# Designing a minibinder for a Cognatishimia phosphatase

A tryptophan sits on a helix at this site, among phenylalanines, arginines and lysines. The target is a dual specificity protein phosphatase family protein from Cognatishimia, possibly a single domain of it. All structures and outcomes here are computed, and none comes from an experiment.

Target sequence: MSLIKRIQAWDSRKRTEANRALVADFSVDAAERYVTWYDHGFFRRYWSNLHQIAPGVYRSNYPNGRRFPNLAELGIKTILNLRGGAGSVPYLLEEHYCRDYGITMHTLNLNARYAPDPKELLALLDLFDSVEKPFLMHCKSGADRAGLASALYLIHSEGMSVAEAQAMLSFKYLHVNDRKTGIMGHTLRAYGRAQAQTGVSLRDWLLHAYDQEAEQASFDAERRN

Starting binder: MSFEDASKILRKYFSKEQFEILIKLYEKGDYEEMLIKMKEFSDADDDEDLDDFVRELFMFIIN

Predicted complex (target, then binder):
Amino acid sequence: MSLIKRIQAWDSRKRTEANRALVADFSVDAAERYVTWYDHGFFRRYWSNLHQIAPGVYRSNYPNGRRFPNLAELGIKTILNLRGGAGSVPYLLEEHYCRDYGITMHTLNLNARYAPDPKELLALLDLFDSVEKPFLMHCKSGADRAGLASALYLIHSEGMSVAEAQAMLSFKYLHVNDRKTGIMGHTLRAYGRAQAQTGVSLRDWLLHAYDQEAEQASFDAERRN
Amino acid sequence: MSFEDASKILRKYFSKEQFEILIKLYEKGDYEEMLIKMKEFSDADDDEDLDDFVRELFMFIIN
């Protein structure tokens, strides 16, 4: 086991215990300490991965409490939480600040390391069609799930080509095409092939053609070496 | 951050051989390859929490 794995295993156990206690007896001050030390919030003091991708549309990492005055200044009306984890400490803390700032919060439970669930992606498209702008979409790092969601927004809502939208899954946003998170770009390219063949819309492709397990198997086959 | 501070952090988390590769990439400014190698050396592929930590550590080092 690498040195970094041993350090993380020790932290993981303490994190689980602290999370359980705070869910049972929530406190904003204790939740902020939890996020700082157990959910990598200390590092997010120094970078936000915040970018505007279209008029009134933003992407970022998980917004801690210090980010909310800036979000208010940008006029953010809606947050799309792609990280999920309803009932967890980071989630409860985000809910608290959204209530304080009058920001509407929607939650999807996307996985950065597996082919996306089509029900979640269809719900995402529905949100793109309905939510009040300006809106922010985020995950934990702002790189992978936020990258896929940003690409889908640009395709679905702005009519951008799949080839151009691929830029949302790039090192500019800290996305790297590794053995796990590479599934994000792989899924986007699968839609690109379908669109090129038949002109199918993203919504219809997700409803009628996309097969999550087959997409994962296709990605796994490409990585077999 | 300074070369000295980056060196201290990288030595804490990586073997001597891994450190030598990473510090050279850091000095060259080849940050994309540096992140790729950090994830490889950490075996982060199968551990989402470790992968997230590695990425956050990377951002801390290069800023």

Each variant alters the incumbent, the best binder so far.

## 1. Positions 31 and 32

Problem: Tyr31 and Glu32, in the binder's third helix, rest against the target's Phe171. What follows from glutamate in place of Tyr31 and aspartate in place of Glu32?

Solution: The variant is predicted to bind far worse, and no reliable pose emerges. Losing a ring and shortening its neighbor may leave Phe171 poorly covered.

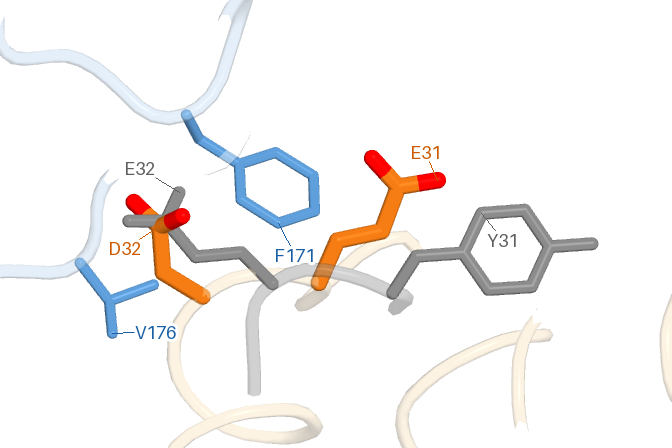
Glu31 and Asp32 are overlaid on the earlier pose near the target's Phe171 and Val176, with old side chains gray, new ones orange and target residues blue. In every panel, a dashed line is a polar contact in that particular model; the discussion ignores those that don't recur across predictions.

## 2. Positions 49 and 50

Problem: In the binder's fourth helix, Asp49 pairs with the target's Arg15, while Leu50 touches its Ile4, Lys5 and Gln8. How do serine in place of Asp49 and phenylalanine in place of Leu50 fare?

Solution: Predicted binding is about the same, so the incumbent stays. The pose shifts, Ser49 hydrogen-bonds to the target's His40 and Lys140, and Phe50 trades Lys5 for Ile7. The binder's Asp47 takes over Arg15, perhaps compensating.

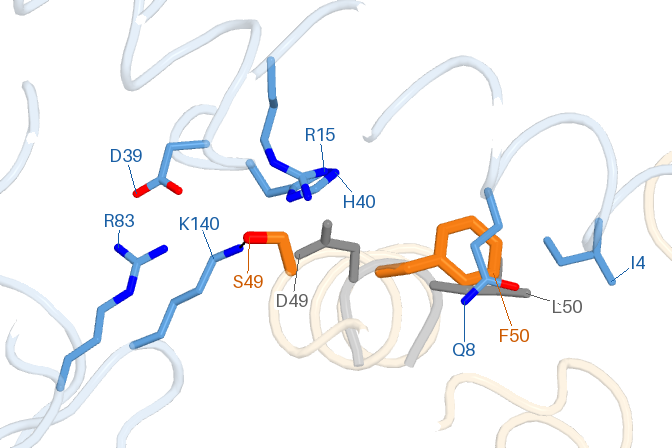
Ser49 and Phe50 appear with the target's Ile4, Arg15, His40 and Lys140.

## 3. Positions 42 and 55

Problem: Third-helix Ser42 grazes the target's N-terminus. Fourth-helix Arg55 forms a salt bridge with the target's Asp144 and touches its Ala143 and Leu174. What about alanine in place of Ser42 and lysine in place of Arg55?

Solution: This variant is predicted to bind better and becomes the incumbent. Ala42 makes a backbone hydrogen bond to the target's Ser2, and Lys55 keeps the salt bridge. Alanine also suits helices, but either substitution could be responsible.

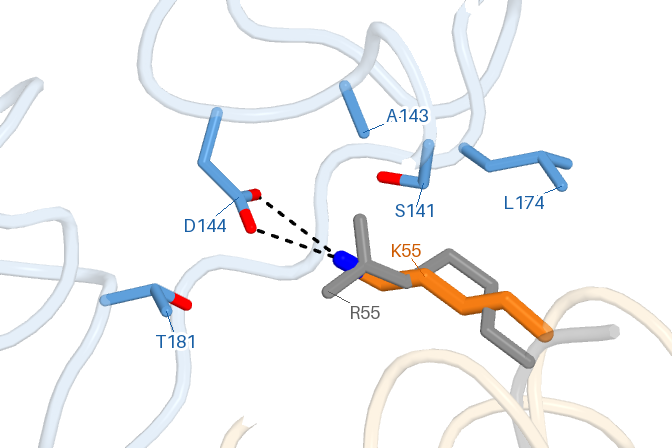
Lysine in place of Arg55 is shown with the target's Asp144 and Leu174.

## 4. Position 9

Problem: Ile9, in the binder's first helix, has no lasting target contact. Does threonine in place of Ile9 matter?

Solution: The model predicts better binding, and Thr9 is carried forward. It makes no lasting contact either. The binder's Glu48 and Asp49 gain salt bridges to the target's Arg83, and Asp52 to its Arg44, so the effect is presumably indirect.

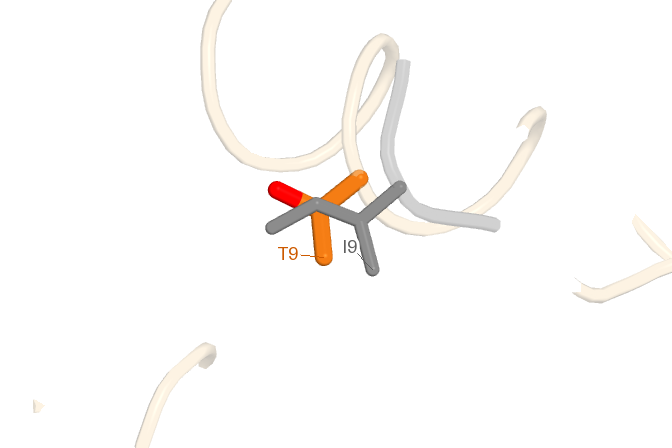
Threonine in place of Ile9 has no target residue near enough to draw.

## 5. Positions 12 and 45

Problem: First-helix Lys12 brushes the target's Leu3. Asp45, in a binder loop, pairs with the target's Arg179 and makes a backbone hydrogen bond to its Arg113. What comes of proline in place of Lys12 and glutamate in place of Asp45?

Solution: Far worse binding is predicted. Glu45 keeps both interactions, but the salt bridges to the target's Arg83 disappear. Proline, lacking a backbone NH, may distort the first helix.

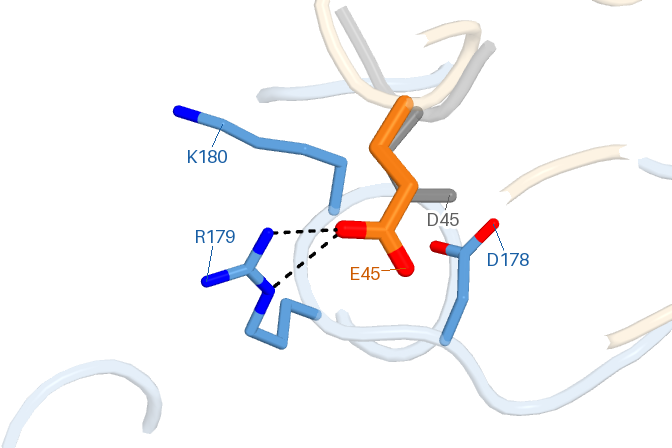
Glutamate in place of Asp45 appears beside the target's Asp178, Arg179 and Lys180.

## 6. Position 53

Problem: Fourth-helix Phe53 nestles against the target's Ile4, His40 and Phe43. What does histidine in place of Phe53 do?

Solution: This one substitution is predicted to make binding far worse. His53 still reaches Ile4 and His40 but loses Phe43. A smaller, polar ring probably suits this greasy patch poorly.

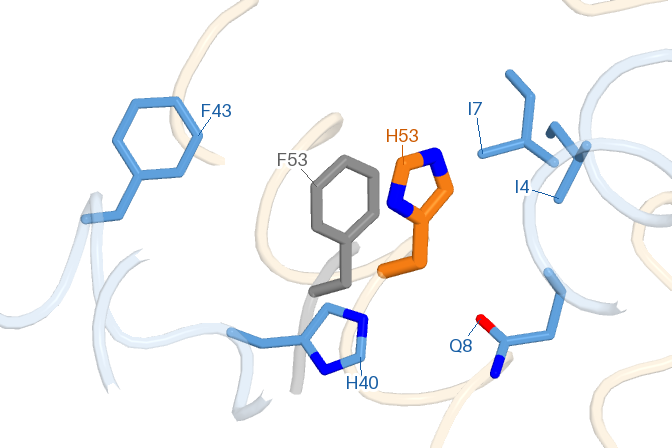
Histidine in place of Phe53 is drawn with the target's Ile4, His40 and Phe43.

## 7. Positions 45 and 56

Problem: Asp45 pairs with the target's Arg179. Fourth-helix Glu56 pairs with the target's Arg44 and lies against its Phe43 and Trp47. How do glutamate in place of Asp45 and glycine in place of Glu56 compare?

Solution: Predicted binding hardly changes, and the incumbent remains. Glu45 swaps its salt bridge for a hydrogen bond to Arg179's backbone, while Gly56 only skims the rings. Glu56's charge seems dispensable, and Glu45's tolerance here points toward proline in variant 5.

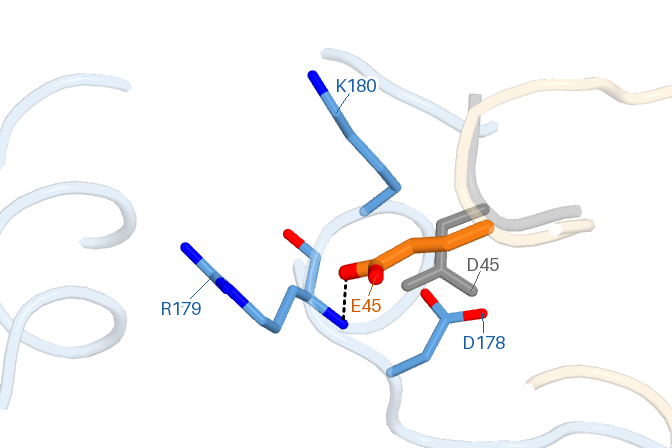
Glutamate in place of Asp45 is shown near the target's Asp178, Arg179 and Lys180.

## 8. Positions 59 and 60

Problem: Late in the fourth helix, Met59 touches the target's Trp47 and Leu174, and Phe60 its Phe43 and Tyr46. What happens with tryptophan in place of Met59 and methionine in place of Phe60?

Solution: The pair is predicted to bind far worse. Trp59 adds Tyr46 to its contacts, while Met60 loses it. Crowding at 59 or the missing ring at 60 could be the cause.

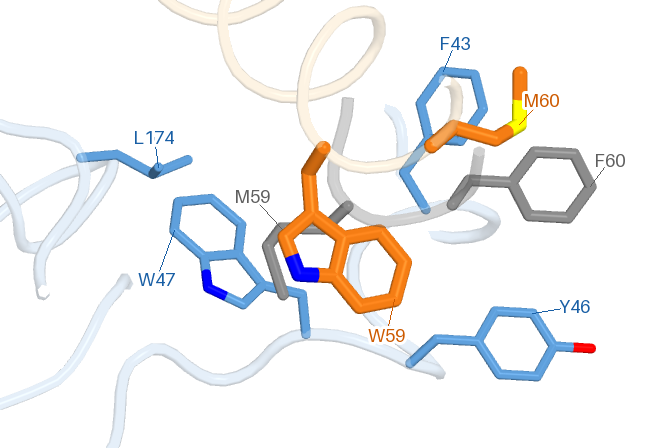
Trp59 and Met60 appear with the target's Phe43, Tyr46, Trp47 and Leu174.

## 9. Positions 5 and 56

Problem: First-helix Asp5 has no lasting target contact, while Glu56 meets the target's Phe43, Arg44 and Trp47. What results from glycine in place of Asp5 and leucine in place of Glu56?

Solution: Binding is predicted to be better, and both substitutions join the incumbent. Leu56 gives up the salt bridge but touches all three residues plus the target's His40. A nonpolar side chain plausibly suits these rings, although Gly5, still without steady contacts, may contribute.

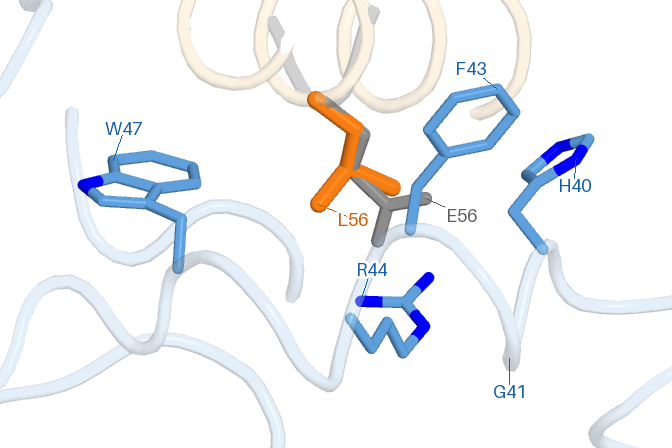
Leucine in place of Glu56 is drawn with the target's His40, Phe43, Arg44 and Trp47.

## 10. Positions 45 and 58

Problem: Asp45 pairs with the target's Arg179, and fourth-helix Phe58 covers its Phe171 and Leu174. What about glutamate in place of Asp45 and asparagine in place of Phe58?

Solution: The prediction is for far worse binding. Glu45 keeps the salt bridge, whereas Asn58 scarcely reaches Phe171. Since Glu45 is tolerated in variant 7, lost hydrophobic packing is the likelier cause.

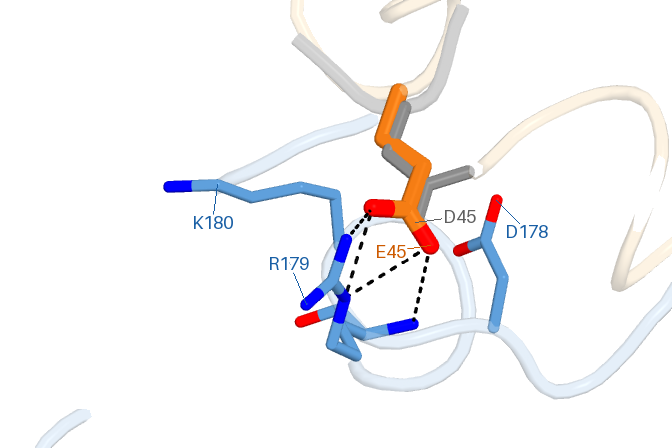
Glutamate in place of Asp45 sits by the target's Asp178, Arg179 and Lys180.

## 11. Position 48

Problem: Fourth-helix Glu48 forms salt bridges with the target's Arg83 and Arg145. How does arginine in place of Glu48 fare?

Solution: Reversing this charge is predicted to make binding far worse. Arg48 loses both bridges and merely leans on the target's Arg113. This basic cluster probably repels another positive charge.

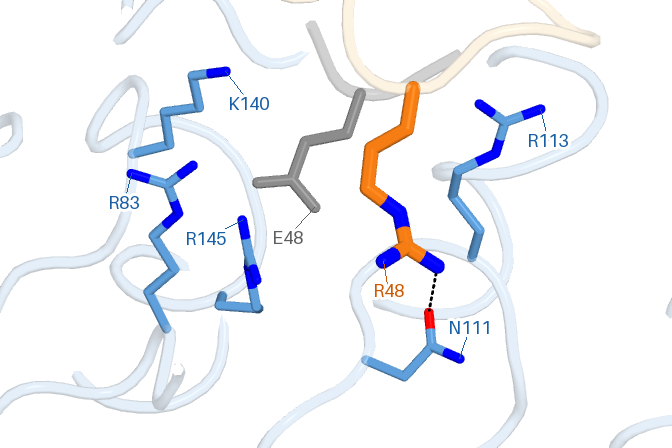
Arginine in place of Glu48 appears with the target's Arg83, Arg113, Lys140 and Arg145.

## 12. Positions 13 and 59

Problem: First-helix Tyr13 touches the target's Ile4 and Ile7, and Met59 its Trp47 and Leu174. What follows from valine in place of Tyr13 and phenylalanine in place of Met59?

Solution: Together they are predicted to bind far worse. Val13 retains only Ile4, and Phe59 only Trp47. Thinner packing at either spot may explain it.

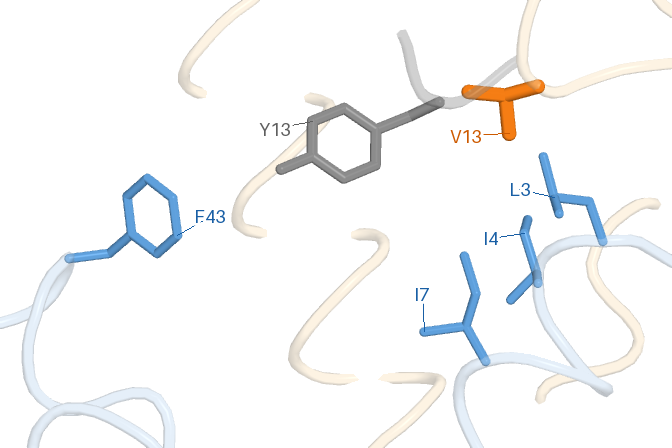
Valine in place of Tyr13 is shown with the target's Leu3, Ile4 and Ile7.

## 13. Positions 46 and 59

Problem: The binder's loop residue Asp46 pairs with the target's Arg179 and Lys180, while Met59 spans its Trp47 and Leu174. What do asparagine in place of Asp46 and isoleucine in place of Met59 do?

Solution: Predicted binding is far worse. Neutral Asn46 loses both salt bridges, while Ile59 keeps both neighbors. That suggests the charge matters, though isoleucine's branched shape could also interfere.

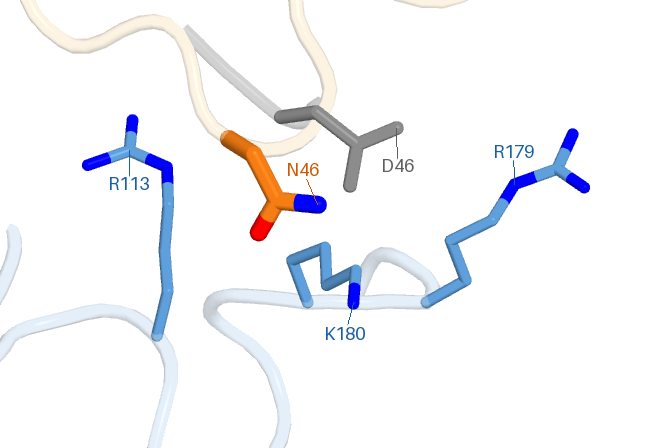
Asparagine in place of Asp46 is drawn with the target's Arg113, Arg179 and Lys180.

## 14. Positions 41 and 55

Problem: Third-helix Phe41 grazes the target's Ser2. Lys55 pairs with the target's Asp144 and touches its Trp47 and Leu174. What comes of isoleucine in place of Phe41 and glutamate in place of Lys55?

Solution: The model expects far worse binding. Glu55 hydrogen-bonds to the target's Ser141 but puts a negative charge beside Asp144. Repulsion is plausible, though Ile41, still grazing Ser2, might disturb the binder's fold.

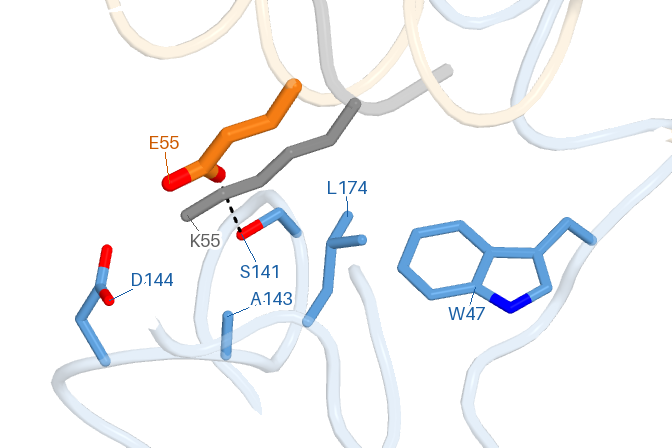
Glutamate in place of Lys55 appears with the target's Ser141, Asp144 and Leu174.

## 15. Positions 51 and 56

Problem: Fourth-helix Asp51 pairs with the target's Arg113, close to its Asp144 and Asp178. Leu56 touches the target's His40, Phe43, Arg44 and Trp47. How do glutamate in place of Asp51 and histidine in place of Leu56 compare?

Solution: This combination is predicted to bind far worse. Glu51 keeps the same partners, and His56 loses only His40. Such small contact changes do not explain the drop.

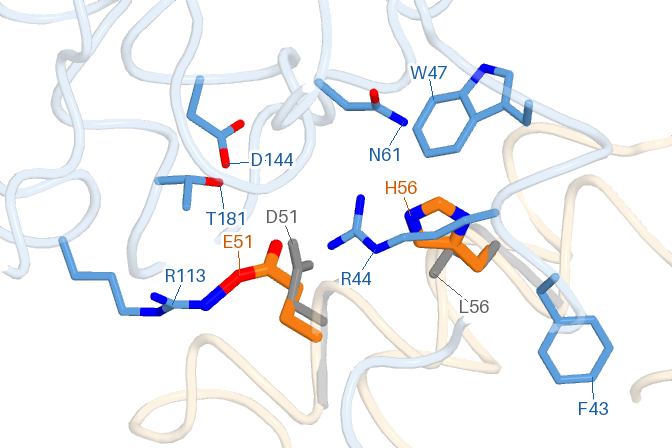
Glu51 and His56 are shown with the target's Phe43, Trp47, Arg113 and Asp144.

## 16. Positions 41 and 55

Problem: Phe41 brushes the target's Ser2, and Lys55 pairs with its Asp144. What happens with serine in place of Phe41 and methionine in place of Lys55?

Solution: Binding is predicted to be far worse. The pose shifts, Ser41 has no lasting contact, and Met55 lies against the target's Phe43, Arg44, Trp47 and Lys140. The lost salt bridge may be responsible, but as in variant 14, Phe41 is also gone.

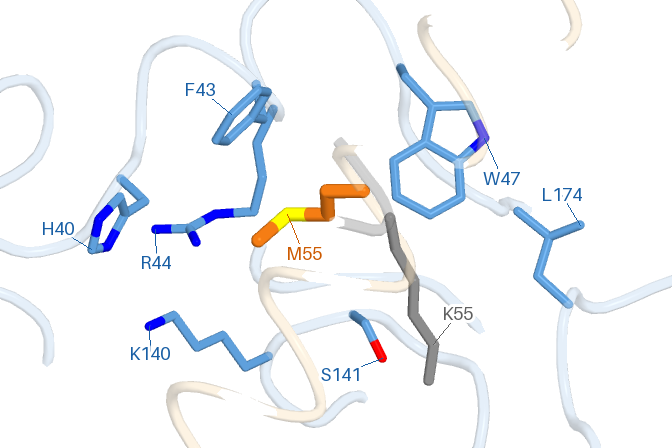
Methionine in place of Lys55 is drawn with the target's Phe43, Arg44, Trp47 and Lys140.

## What this target wants

The best design is variant 9, carrying Gly5, Thr9, Ala42, Lys55 and Leu56. It is predicted to bind far better than the start, with a confidently modelled interface.

Final binder: MSFEGASKTLRKYFSKEQFEILIKLYEKGDYEEMLIKMKEFADADDDEDLDDFVKLLFMFIIN

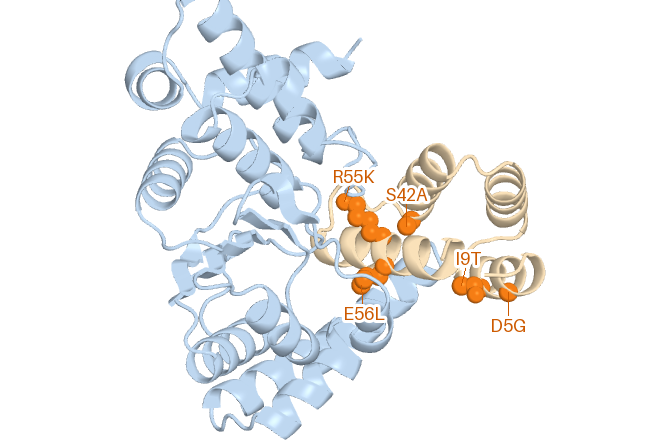
The final complex shows the target in pale blue, the binder in pale orange and the substituted side chains as orange spheres.

The predictions favor acidic side chains facing the target's basic residues: binder Glu48 for Arg83 and Arg145, and binder Asp45 and Asp46 for Arg179 and Lys180. Opposite the target's Asp144, they favor a positive residue at binder position 55.

Around these charges they favor hydrophobic packing: binder Phe53 and Leu56 on the target's Phe43, Met59 on its Trp47 and Leu174, Phe58 on its Phe171, and Tyr13 on its Ile4 and Ile7.

The clearest things to avoid, each tested alone, are arginine at binder position 48 and histidine at 53. Paired substitutions also caution against proline in the first helix, neutralizing Asp46, and replacing Tyr31, Phe41, Phe58 or Met59.